The starting design is an antibody Fv that sits against two helices and their short connecting loop in an IDEAL domain-containing protein from Bacillaceae. All structures here are computed, and every reported effect rests on a model's assessment of the interface, not on a measurement.

Target: MREKKSYTEIMKSHGKDQKLLHDATMIDVYIQMVIDSAIYDRKKELLLQKIDAALDCRNNELFMNLSQEYNNLLKLSS

Starting design: VH: QVQLQQPGSELVRPGASVKLSCKASGYSLENSAIHWVKQRPGQGLEWIGNILPLNDSTNYNEKFKRKATLTVDTSSNTAYMELSSLTSEDSAVYFCTVERRGYWGQGTSVTVSS VL: DVVMTQTPLSLPVSLGDQASISCRSSQSLEEFYGIIFFHWYLQKPGQSPKLLIYKVSNRFSGVPDRFSGSGSGTDFTLKISRVEAEDLGVYFCSQGNEYPDTFGGGTKLEIK

Predicted starting complex, target first:
Amino acid sequence: MREKKSYTEIMKSHGKDQKLLHDATMIDVYIQMVIDSAIYDRKKELLLQKIDAALDCRNNELFMNLSQEYNNLLKLSS
Amino acid sequence: QVQLQQPGSELVRPGASVKLSCKASGYSLENSAIHWVKQRPGQGLEWIGNILPLNDSTNYNEKFKRKATLTVDTSSNTAYMELSSLTSEDSAVYFCTVERRGYWGQGTSVTVSS
Amino acid sequence: DVVMTQTPLSLPVSLGDQASISCRSSQSLEEFYGIIFFHWYLQKPGQSPKLLIYKVSNRFSGVPDRFSGSGSGTDFTLKISRVEAEDLGVYFCSQGNEYPDTFGGGTKLEIK
């Protein structure tokens, strides 16, 4: 399978001016930040679902384990 | 939108078994607690038990422990309850419910008739 | 088993009346991580129960603000500030604090 060049790599290979390359790099960084935030939010949502299910069944051990996982996830964002 | 689809009715003979289904759409059962509830005509509600697929745990009302078996097939997003050794006392409507018991199936009316 | 006793069994009202339904548990419902698993449901003829109030006082999605729940320990109350025709039916309380989960016997809200 052939590798695709990123937008940034394509702009560099064509010798575009430095301002255009800077703008392309900032777009790539912004897009990656949005993706990372969405992945974090989804992980948080899934953990809260699991915690609610453990509480609904009064499963103390599972609740404590999932709550610790949730707290660890929050620390990664700060 | 969340829906729990249950068959409307089941007619079964005494002594037989029946496996009731509860298929979820718009909602994933694998991260949920699924409860089953019995209601006989003109009577209140009886909790049968729950199942938590996250760690394969089940909790049963002692009254139903030798009557009901709860399972979940996460690949088909379907919960099941098998009722064994059916008698006329098992004729009732059976509901599945999830998430703080906010989503309920429409119920399956089981009639045990010889 | 925790017995949930509802009063009254039948509650005749006129539309626009305030209604109050009581549910008493045979033992105090203990908090589990700050949660009391006490809920109120409405069941209309031929339908499944519908959640009204969960965890004592929280209205479920789509439930009008004329419904309110309160209580602690053994005594819990559902209030309806202005009864409408859509509110008629049988109300059930439930507890999930002690296995097996149990339900009250029901209170029929009906027109005088």

Binder residues carry H: or L: for the heavy or light chain, each numbered sequentially, and target residues have no prefix. On the heavy side, H:Asn31 lies against Gln49 and Lys50, H:Ala33 meets Ala53 and Asp56, and H:His35 hydrogen-bonds to Asp56. H:Asn50, H:Leu52 and H:Leu54 together cover Lys50, Ala53, Cys57 and Leu62. The first light-chain loop spreads over Leu55, Arg58, Asn60, Phe63 and Met64, while the third hydrogen-bonds to Cys57 and Arg58. Each step mutates the parent sequence, meaning the best design so far, and is compared with it.

Step 1, H:Leu52Phe/L:Phe32Ile, is predicted to be severely damaging. The original leucine touches Ala53, Cys57 and Leu62, and the original phenylalanine touches Leu55, Arg58 and Asn60. The mutant cannot be placed reliably, so its contacts offer no explanation.

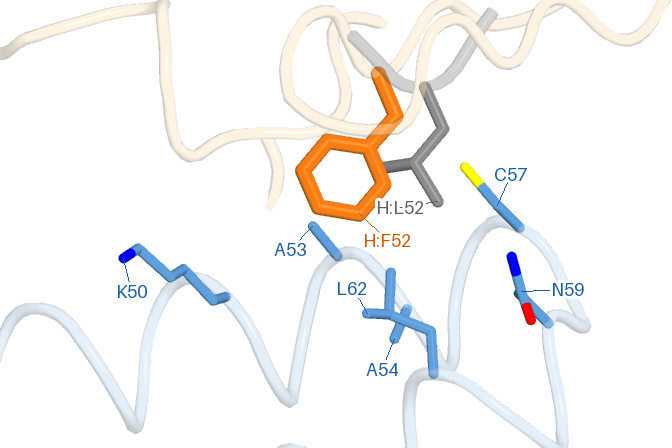
H:Leu52Phe near Ala53, Cys57 and Leu62, with the old side chain gray, the new one orange and target residues blue. The close-ups each come from a single predicted structure, whose polar contacts are dashed; the text goes by what most predictions agree on, which may be fewer bonds.

Step 2, H:Leu52Met/H:Leu54Met, leaves predicted affinity about level. H:Met52 keeps the leucine's partners and adds Asn59, and H:Met54 stays on Lys50 and Leu62, although H:Ala33 loses Asp56. Flexible hydrophobic chains seem adequate substitutes here, but without a gain they are not adopted.

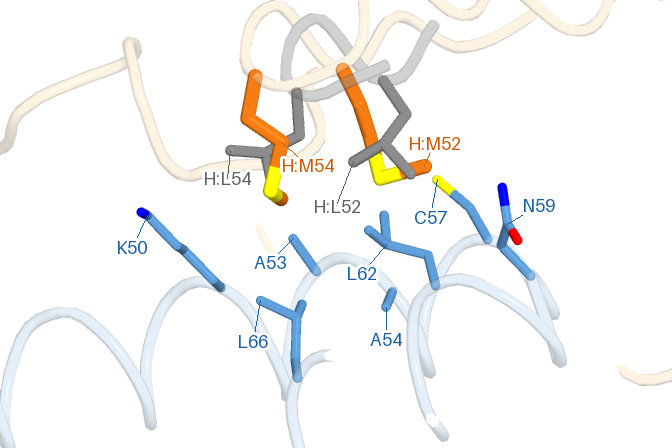
H:Leu52Met/H:Leu54Met beside Lys50, Ala53, Cys57, Asn59 and Leu62.

With H:Ser32Asp/L:Tyr99Leu in step 3, computed binding goes down sharply, and no dependable structure emerges. Leucine lacks the hydroxyl with which the tyrosine presumably bonds to the Cys57 backbone. Aspartate brings a charge where serine only grazes Ala53, and either change could be responsible.

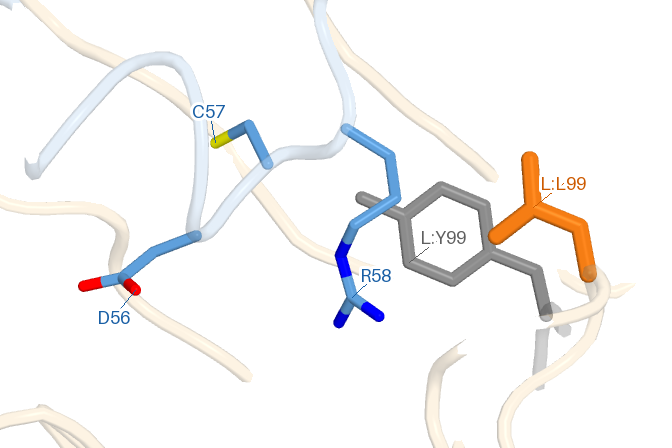
L:Tyr99Leu beside Asp56, Cys57 and Arg58.

Step 4, H:Leu52Met/L:Tyr33Met, underperforms in silico. The tyrosine hydrogen-bonds to Asn60 and rests on Phe63 and Met64, but the mutant's placement is uncertain. Since H:Met52 is tolerated in step 2, suspicion falls on the light-chain mutation.

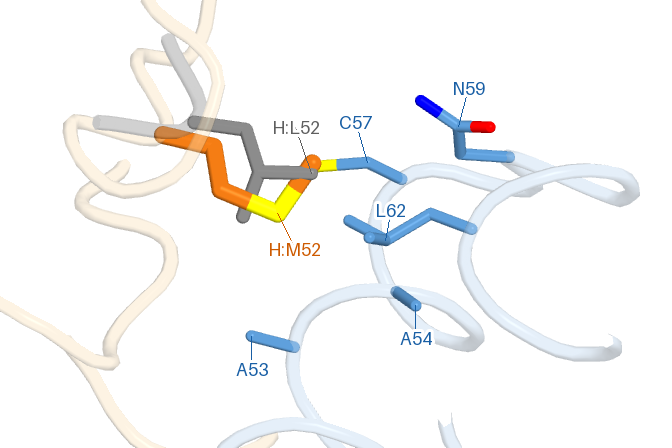
H:Leu52Met near Ala53, Cys57 and Leu62.

For H:Leu54Trp/L:Asn97Glu, step 5, predicted affinity is much lower. Tryptophan may be too bulky for the leucine's site on Lys50 and Leu62. L:Asn97 holds Arg58 through a backbone hydrogen bond that glutamate could in principle keep, but there is no trustworthy model in which to check either idea.

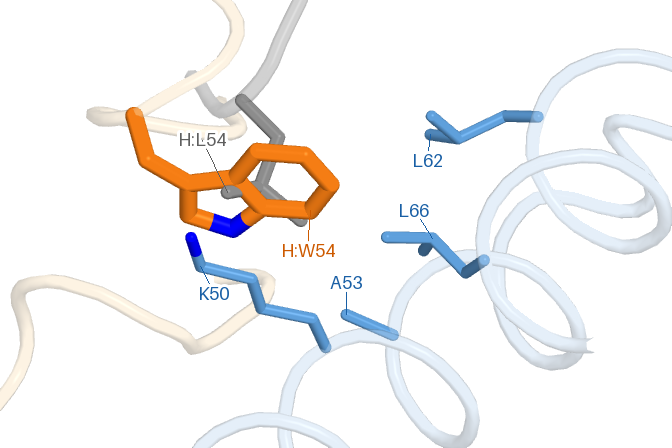
H:Leu54Trp near Lys50, Leu62 and Leu66.

Step 6 introduces L:Phe37Gly/L:Tyr99His, and the predicted effect is negative. Glycine gives up the ring that lies against Leu55 and Arg58, and histidine scarcely reaches Cys57, losing the hydrogen bond. H:Leu52 also leaves Ala53. Other binder residues pick up contacts with Leu55 and Arg58, apparently without making up the loss.

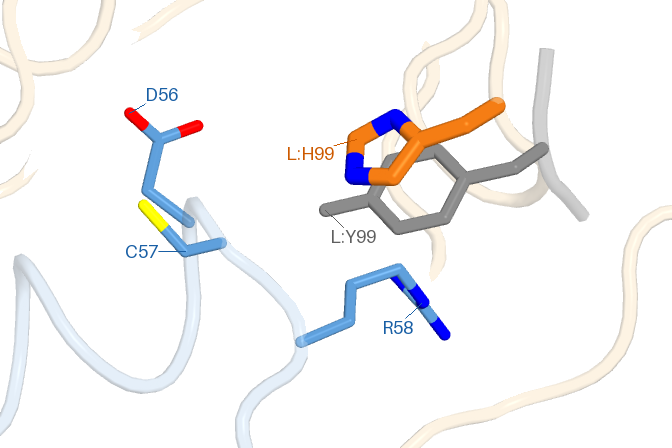
L:Tyr99His next to Asp56, Cys57 and Arg58.

H:Arg100His/L:Phe32Ser, step 7, is predicted to be tolerated, and the parent sequence stands. Histidine settles against Asp52, which the arginine only brushes. Serine gives up the phenylalanine's contacts with Leu55, Arg58 and Asn60, so either that ring is dispensable or the histidine compensates.

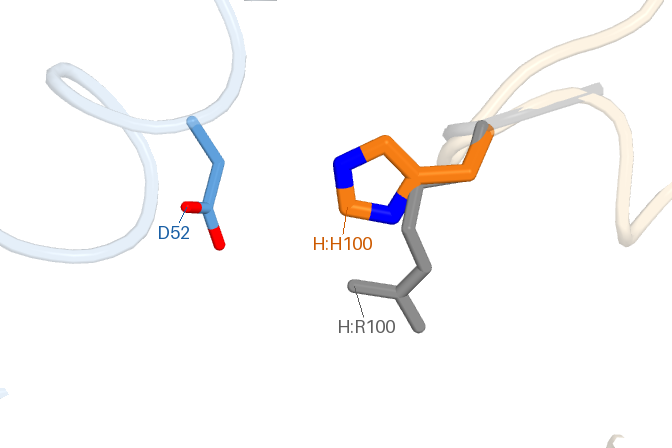
H:Arg100His beside Asp52.

In step 8, H:Asn31Tyr/H:Ser57Tyr, computed binding goes down. H:Tyr31 keeps Lys50 and trades Gln49 for Leu46, while H:Tyr57 lies on Cys57 and Asn59, where serine makes hardly any contact. The rings touch more of the target, so the contacts do not explain the decline.

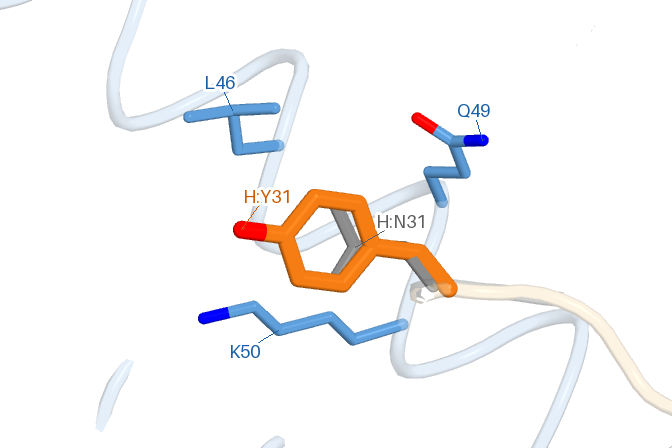
H:Asn31Tyr near Leu46, Gln49 and Lys50.

Step 9, H:Asn31Ala/H:Leu52Phe, underperforms by a wide margin in silico and yields no reliable complex. Alanine shortens the side chain that meets Gln49 and Lys50. Phenylalanine at H:52 again accompanies a large loss, hinting that its ring suits the Ala53 and Cys57 surface poorly.

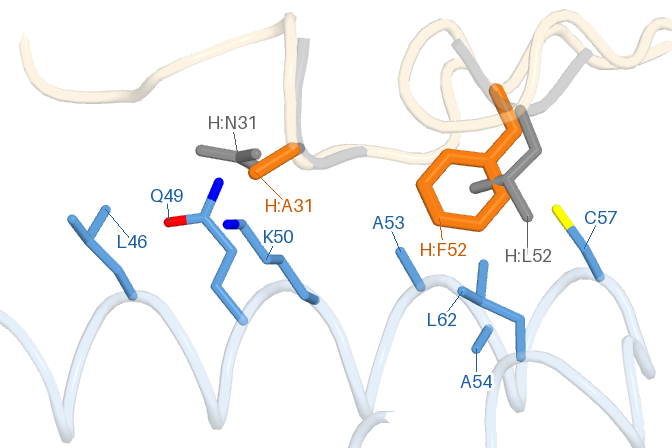
H:Asn31Ala/H:Leu52Phe with Gln49, Lys50, Ala53, Cys57 and Leu62.

The predicted effect of step 10, L:Phe32Tyr/L:Tyr33Ile, is neutral, and neither mutation is kept. Isoleucine retains only Phe63, while the new L:Tyr32 touches Arg58 and takes over the hydrogen bond to Asn60. The neighboring positions may be able to share this polar role.

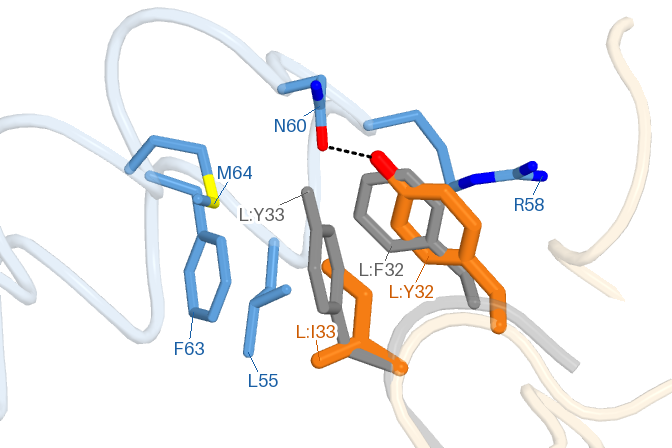
L:Phe32Tyr/L:Tyr33Ile beside Arg58, Asn60 and Phe63.

Step 11, L:Glu31Pro/L:Tyr33Gln, is predicted to be advantageous and becomes the parent sequence. Glutamine preserves the Asn60 hydrogen bond and the Phe63 contact, and exchanges Met64 for Leu55. Its slim chain and amide tip plausibly suit this mixed polar and nonpolar patch. Neither residue at L:31 touches the target consistently, but proline could stiffen the loop, so the credit cannot be assigned.

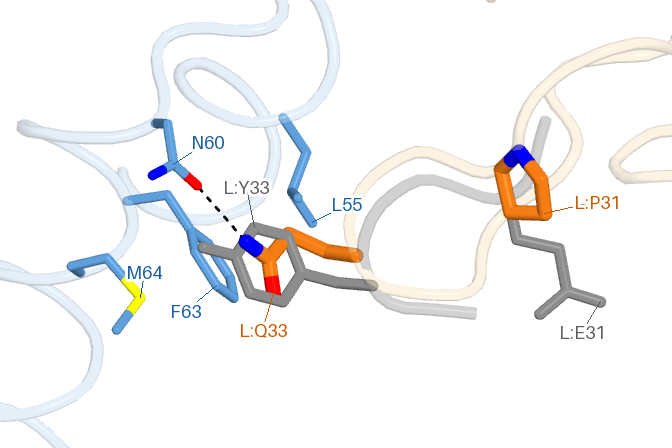
L:Glu31Pro/L:Tyr33Gln with Leu55, Asn60, Phe63 and Met64.

After L:Gly96Ala/L:Asp101Trp in step 12, predicted affinity is lower. The parent sequence holds Arg58 with a backbone hydrogen bond from L:Gly96 and a salt bridge from L:Asp101. Both disappear, along with some heavy-chain packing, as tryptophan comes to lie on Asp56. L:Phe37 and L:Asn97 engage Arg58 instead, but probably cannot replace a complementary charge.

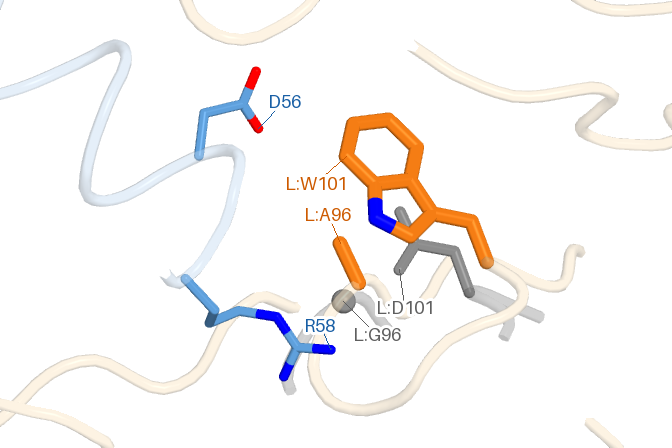
L:Gly96Ala/L:Asp101Trp near Asp56 and Arg58.

Step 13, H:Leu52Phe/H:Arg100Gln, has a strongly negative predicted effect. Glutamine forfeits the salt bridge that H:Arg100 makes with Asp52 in this parent sequence. Phenylalanine adds Ala54 and Leu62, but H:Asn50 loses Cys57 and H:Leu54 loses Leu62, suggesting that the ring crowds out its neighbors.

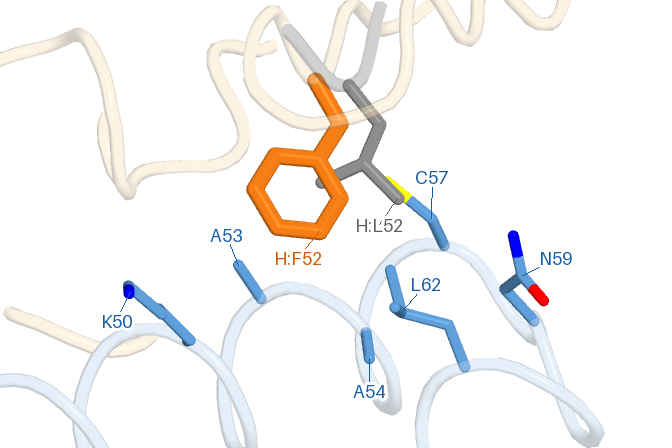
H:Leu52Phe among Ala53, Ala54, Cys57 and Leu62.

Step 14, H:Glu99Arg/H:Arg100Asn, outperforms the parent sequence in silico and replaces it. The glutamate sits close to the equally negative Asp56, whereas arginine forms a salt bridge with it. H:Asn100 also touches Asp56, abandoning the bridge to Asp52. Turning repulsion into attraction is a likely reason for the gain, though neither mutation is tested alone. The pair prevails even though H:Arg99 approaches the positive Arg58, H:Ala33 and H:His35 lose packing against Asp56, and L:Tyr99 loses a hydrogen bond to Arg58.

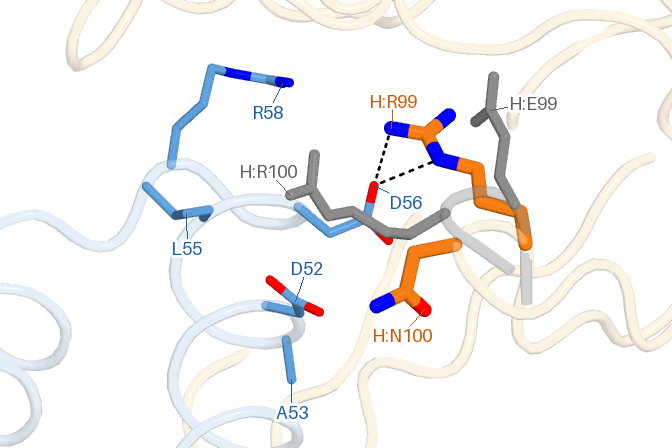
H:Glu99Arg/H:Arg100Asn near Asp52, Asp56 and Arg58.

With step 15, H:Arg101Gly/L:Phe32Leu, computed binding goes down. Leucine keeps Arg58 but not Leu55 or Asn60. H:Arg101 only skims Gln49, yet in the mutant H:Arg99 loses its salt bridge to Asp56 and H:Asn100 turns to Asp52. Glycine may let the loop rearrange, at a cost that a new bridge from L:Lys55 to Asp52 does not repay.

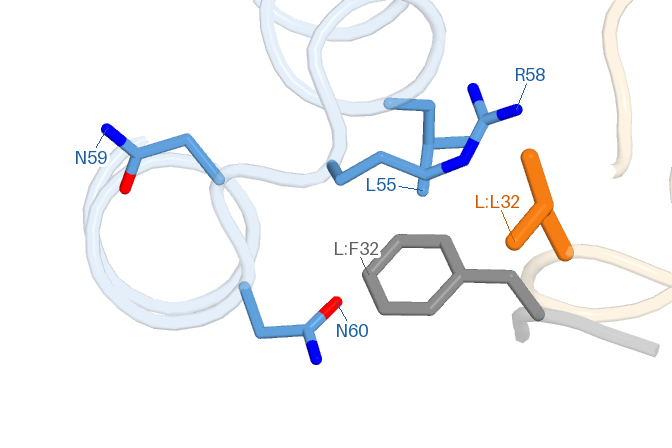
L:Phe32Leu beside Leu55, Arg58 and Asn60.

H:Ala33Lys/L:Gln33Phe, step 16, is predicted to be highly damaging, with no credible placement on the target. A long, charged lysine may not fit where alanine meets Ala53. Phenylalanine, for its part, cannot reproduce the glutamine's side-chain hydrogen bonding near Asn60.

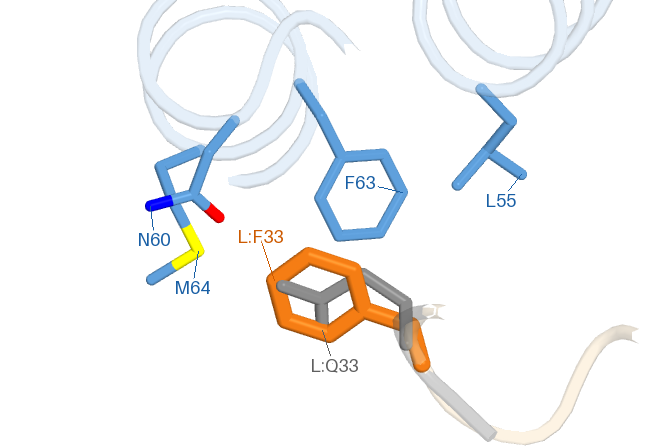
L:Gln33Phe near Leu55, Asn60 and Phe63.

Step 17, H:Asn31Gln/H:Leu54Asp, roughly matches the parent sequence in silico and is not carried forward. Glutamine keeps Lys50 and adds Leu46, and H:Ser57 gains a hydrogen bond to Asn59. Aspartate retains the leucine's contacts with Lys50 and Leu62, perhaps offsetting lost hydrophobic surface through attraction to the lysine.

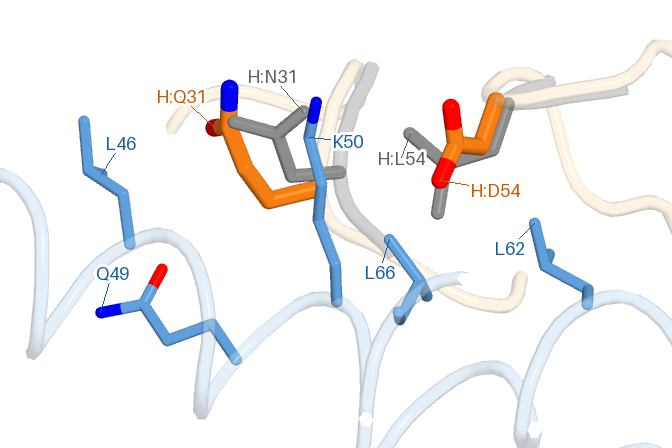
H:Asn31Gln/H:Leu54Asp with Leu46, Lys50 and Leu62.

For step 18, H:Asn31Arg/H:Ala33Pro, predicted affinity is lower. Arginine gains Leu46 and a hydrogen bond to Gln49, but comes near the positive Arg42. Proline extends from Ala53 to Asp56 and Cys57, while H:Asn50 loses Cys57 and H:Leu52 loses Ala53. Repulsion, displaced neighbors or both may outweigh the additions.

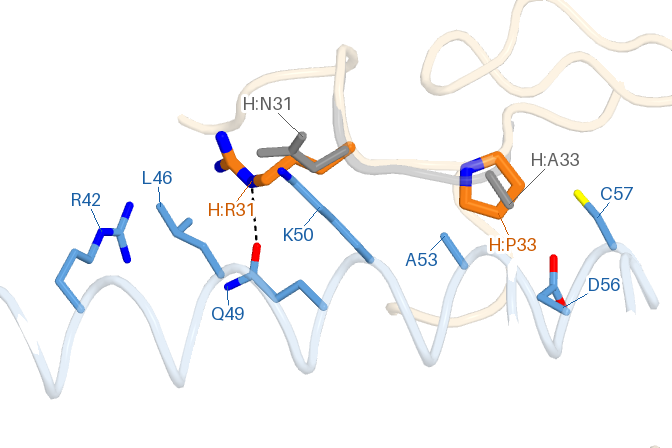
H:Asn31Arg/H:Ala33Pro with Arg42, Gln49, Ala53, Asp56 and Cys57.

The best design is that of step 14, carrying H:Glu99Arg/H:Arg100Asn/L:Glu31Pro/L:Tyr33Gln. It far outperforms the starting design in silico, and its interface is modelled with moderate confidence.

Final design: VH: QVQLQQPGSELVRPGASVKLSCKASGYSLENSAIHWVKQRPGQGLEWIGNILPLNDSTNYNEKFKRKATLTVDTSSNTAYMELSSLTSEDSAVYFCTVRNRGYWGQGTSVTVSS VL: DVVMTQTPLSLPVSLGDQASISCRSSQSLEPFQGIIFFHWYLQKPGQSPKLLIYKVSNRFSGVPDRFSGSGSGTDFTLKISRVEAEDLGVYFCSQGNEYPDTFGGGTKLEIK

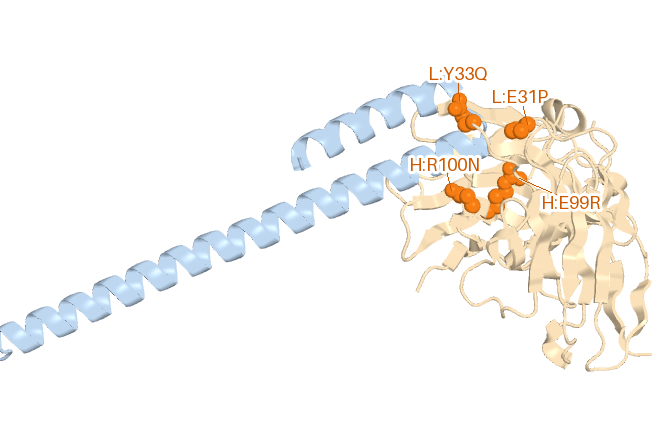
The whole final complex, with the target pale blue, the binder pale orange and the side chains that differ from the start as orange spheres.

The predictions favor a binder that complements the charges of Asp56 and Arg58, although paired mutations make each single-position preference an inference. Asp56 is best met by a positive arginine at H:99, supported by the polar H:Asn100 and H:His35. Arg58 and the adjacent Cys57 are best served by an acid at L:101, glycine at L:96 and tyrosine at L:99. Around this center, the models prefer a small residue at H:33 against Ala53, leucine or methionine at H:52 over Cys57 and Leu62, and phenylalanine at L:37 against Leu55. Glutamine at L:33, accompanied by proline at L:31, suits the patch around Asn60 and Phe63. H:54 and L:32 accept some variety.

The predictions argue against phenylalanine at H:52, an acid facing Asp56, and removal of the partners of Arg58. They also disfavor designs with added bulk at the interface, such as tyrosine or arginine at H:31, lysine or proline at H:33, or tryptophan at H:54, even where the larger side chain reaches more of the target.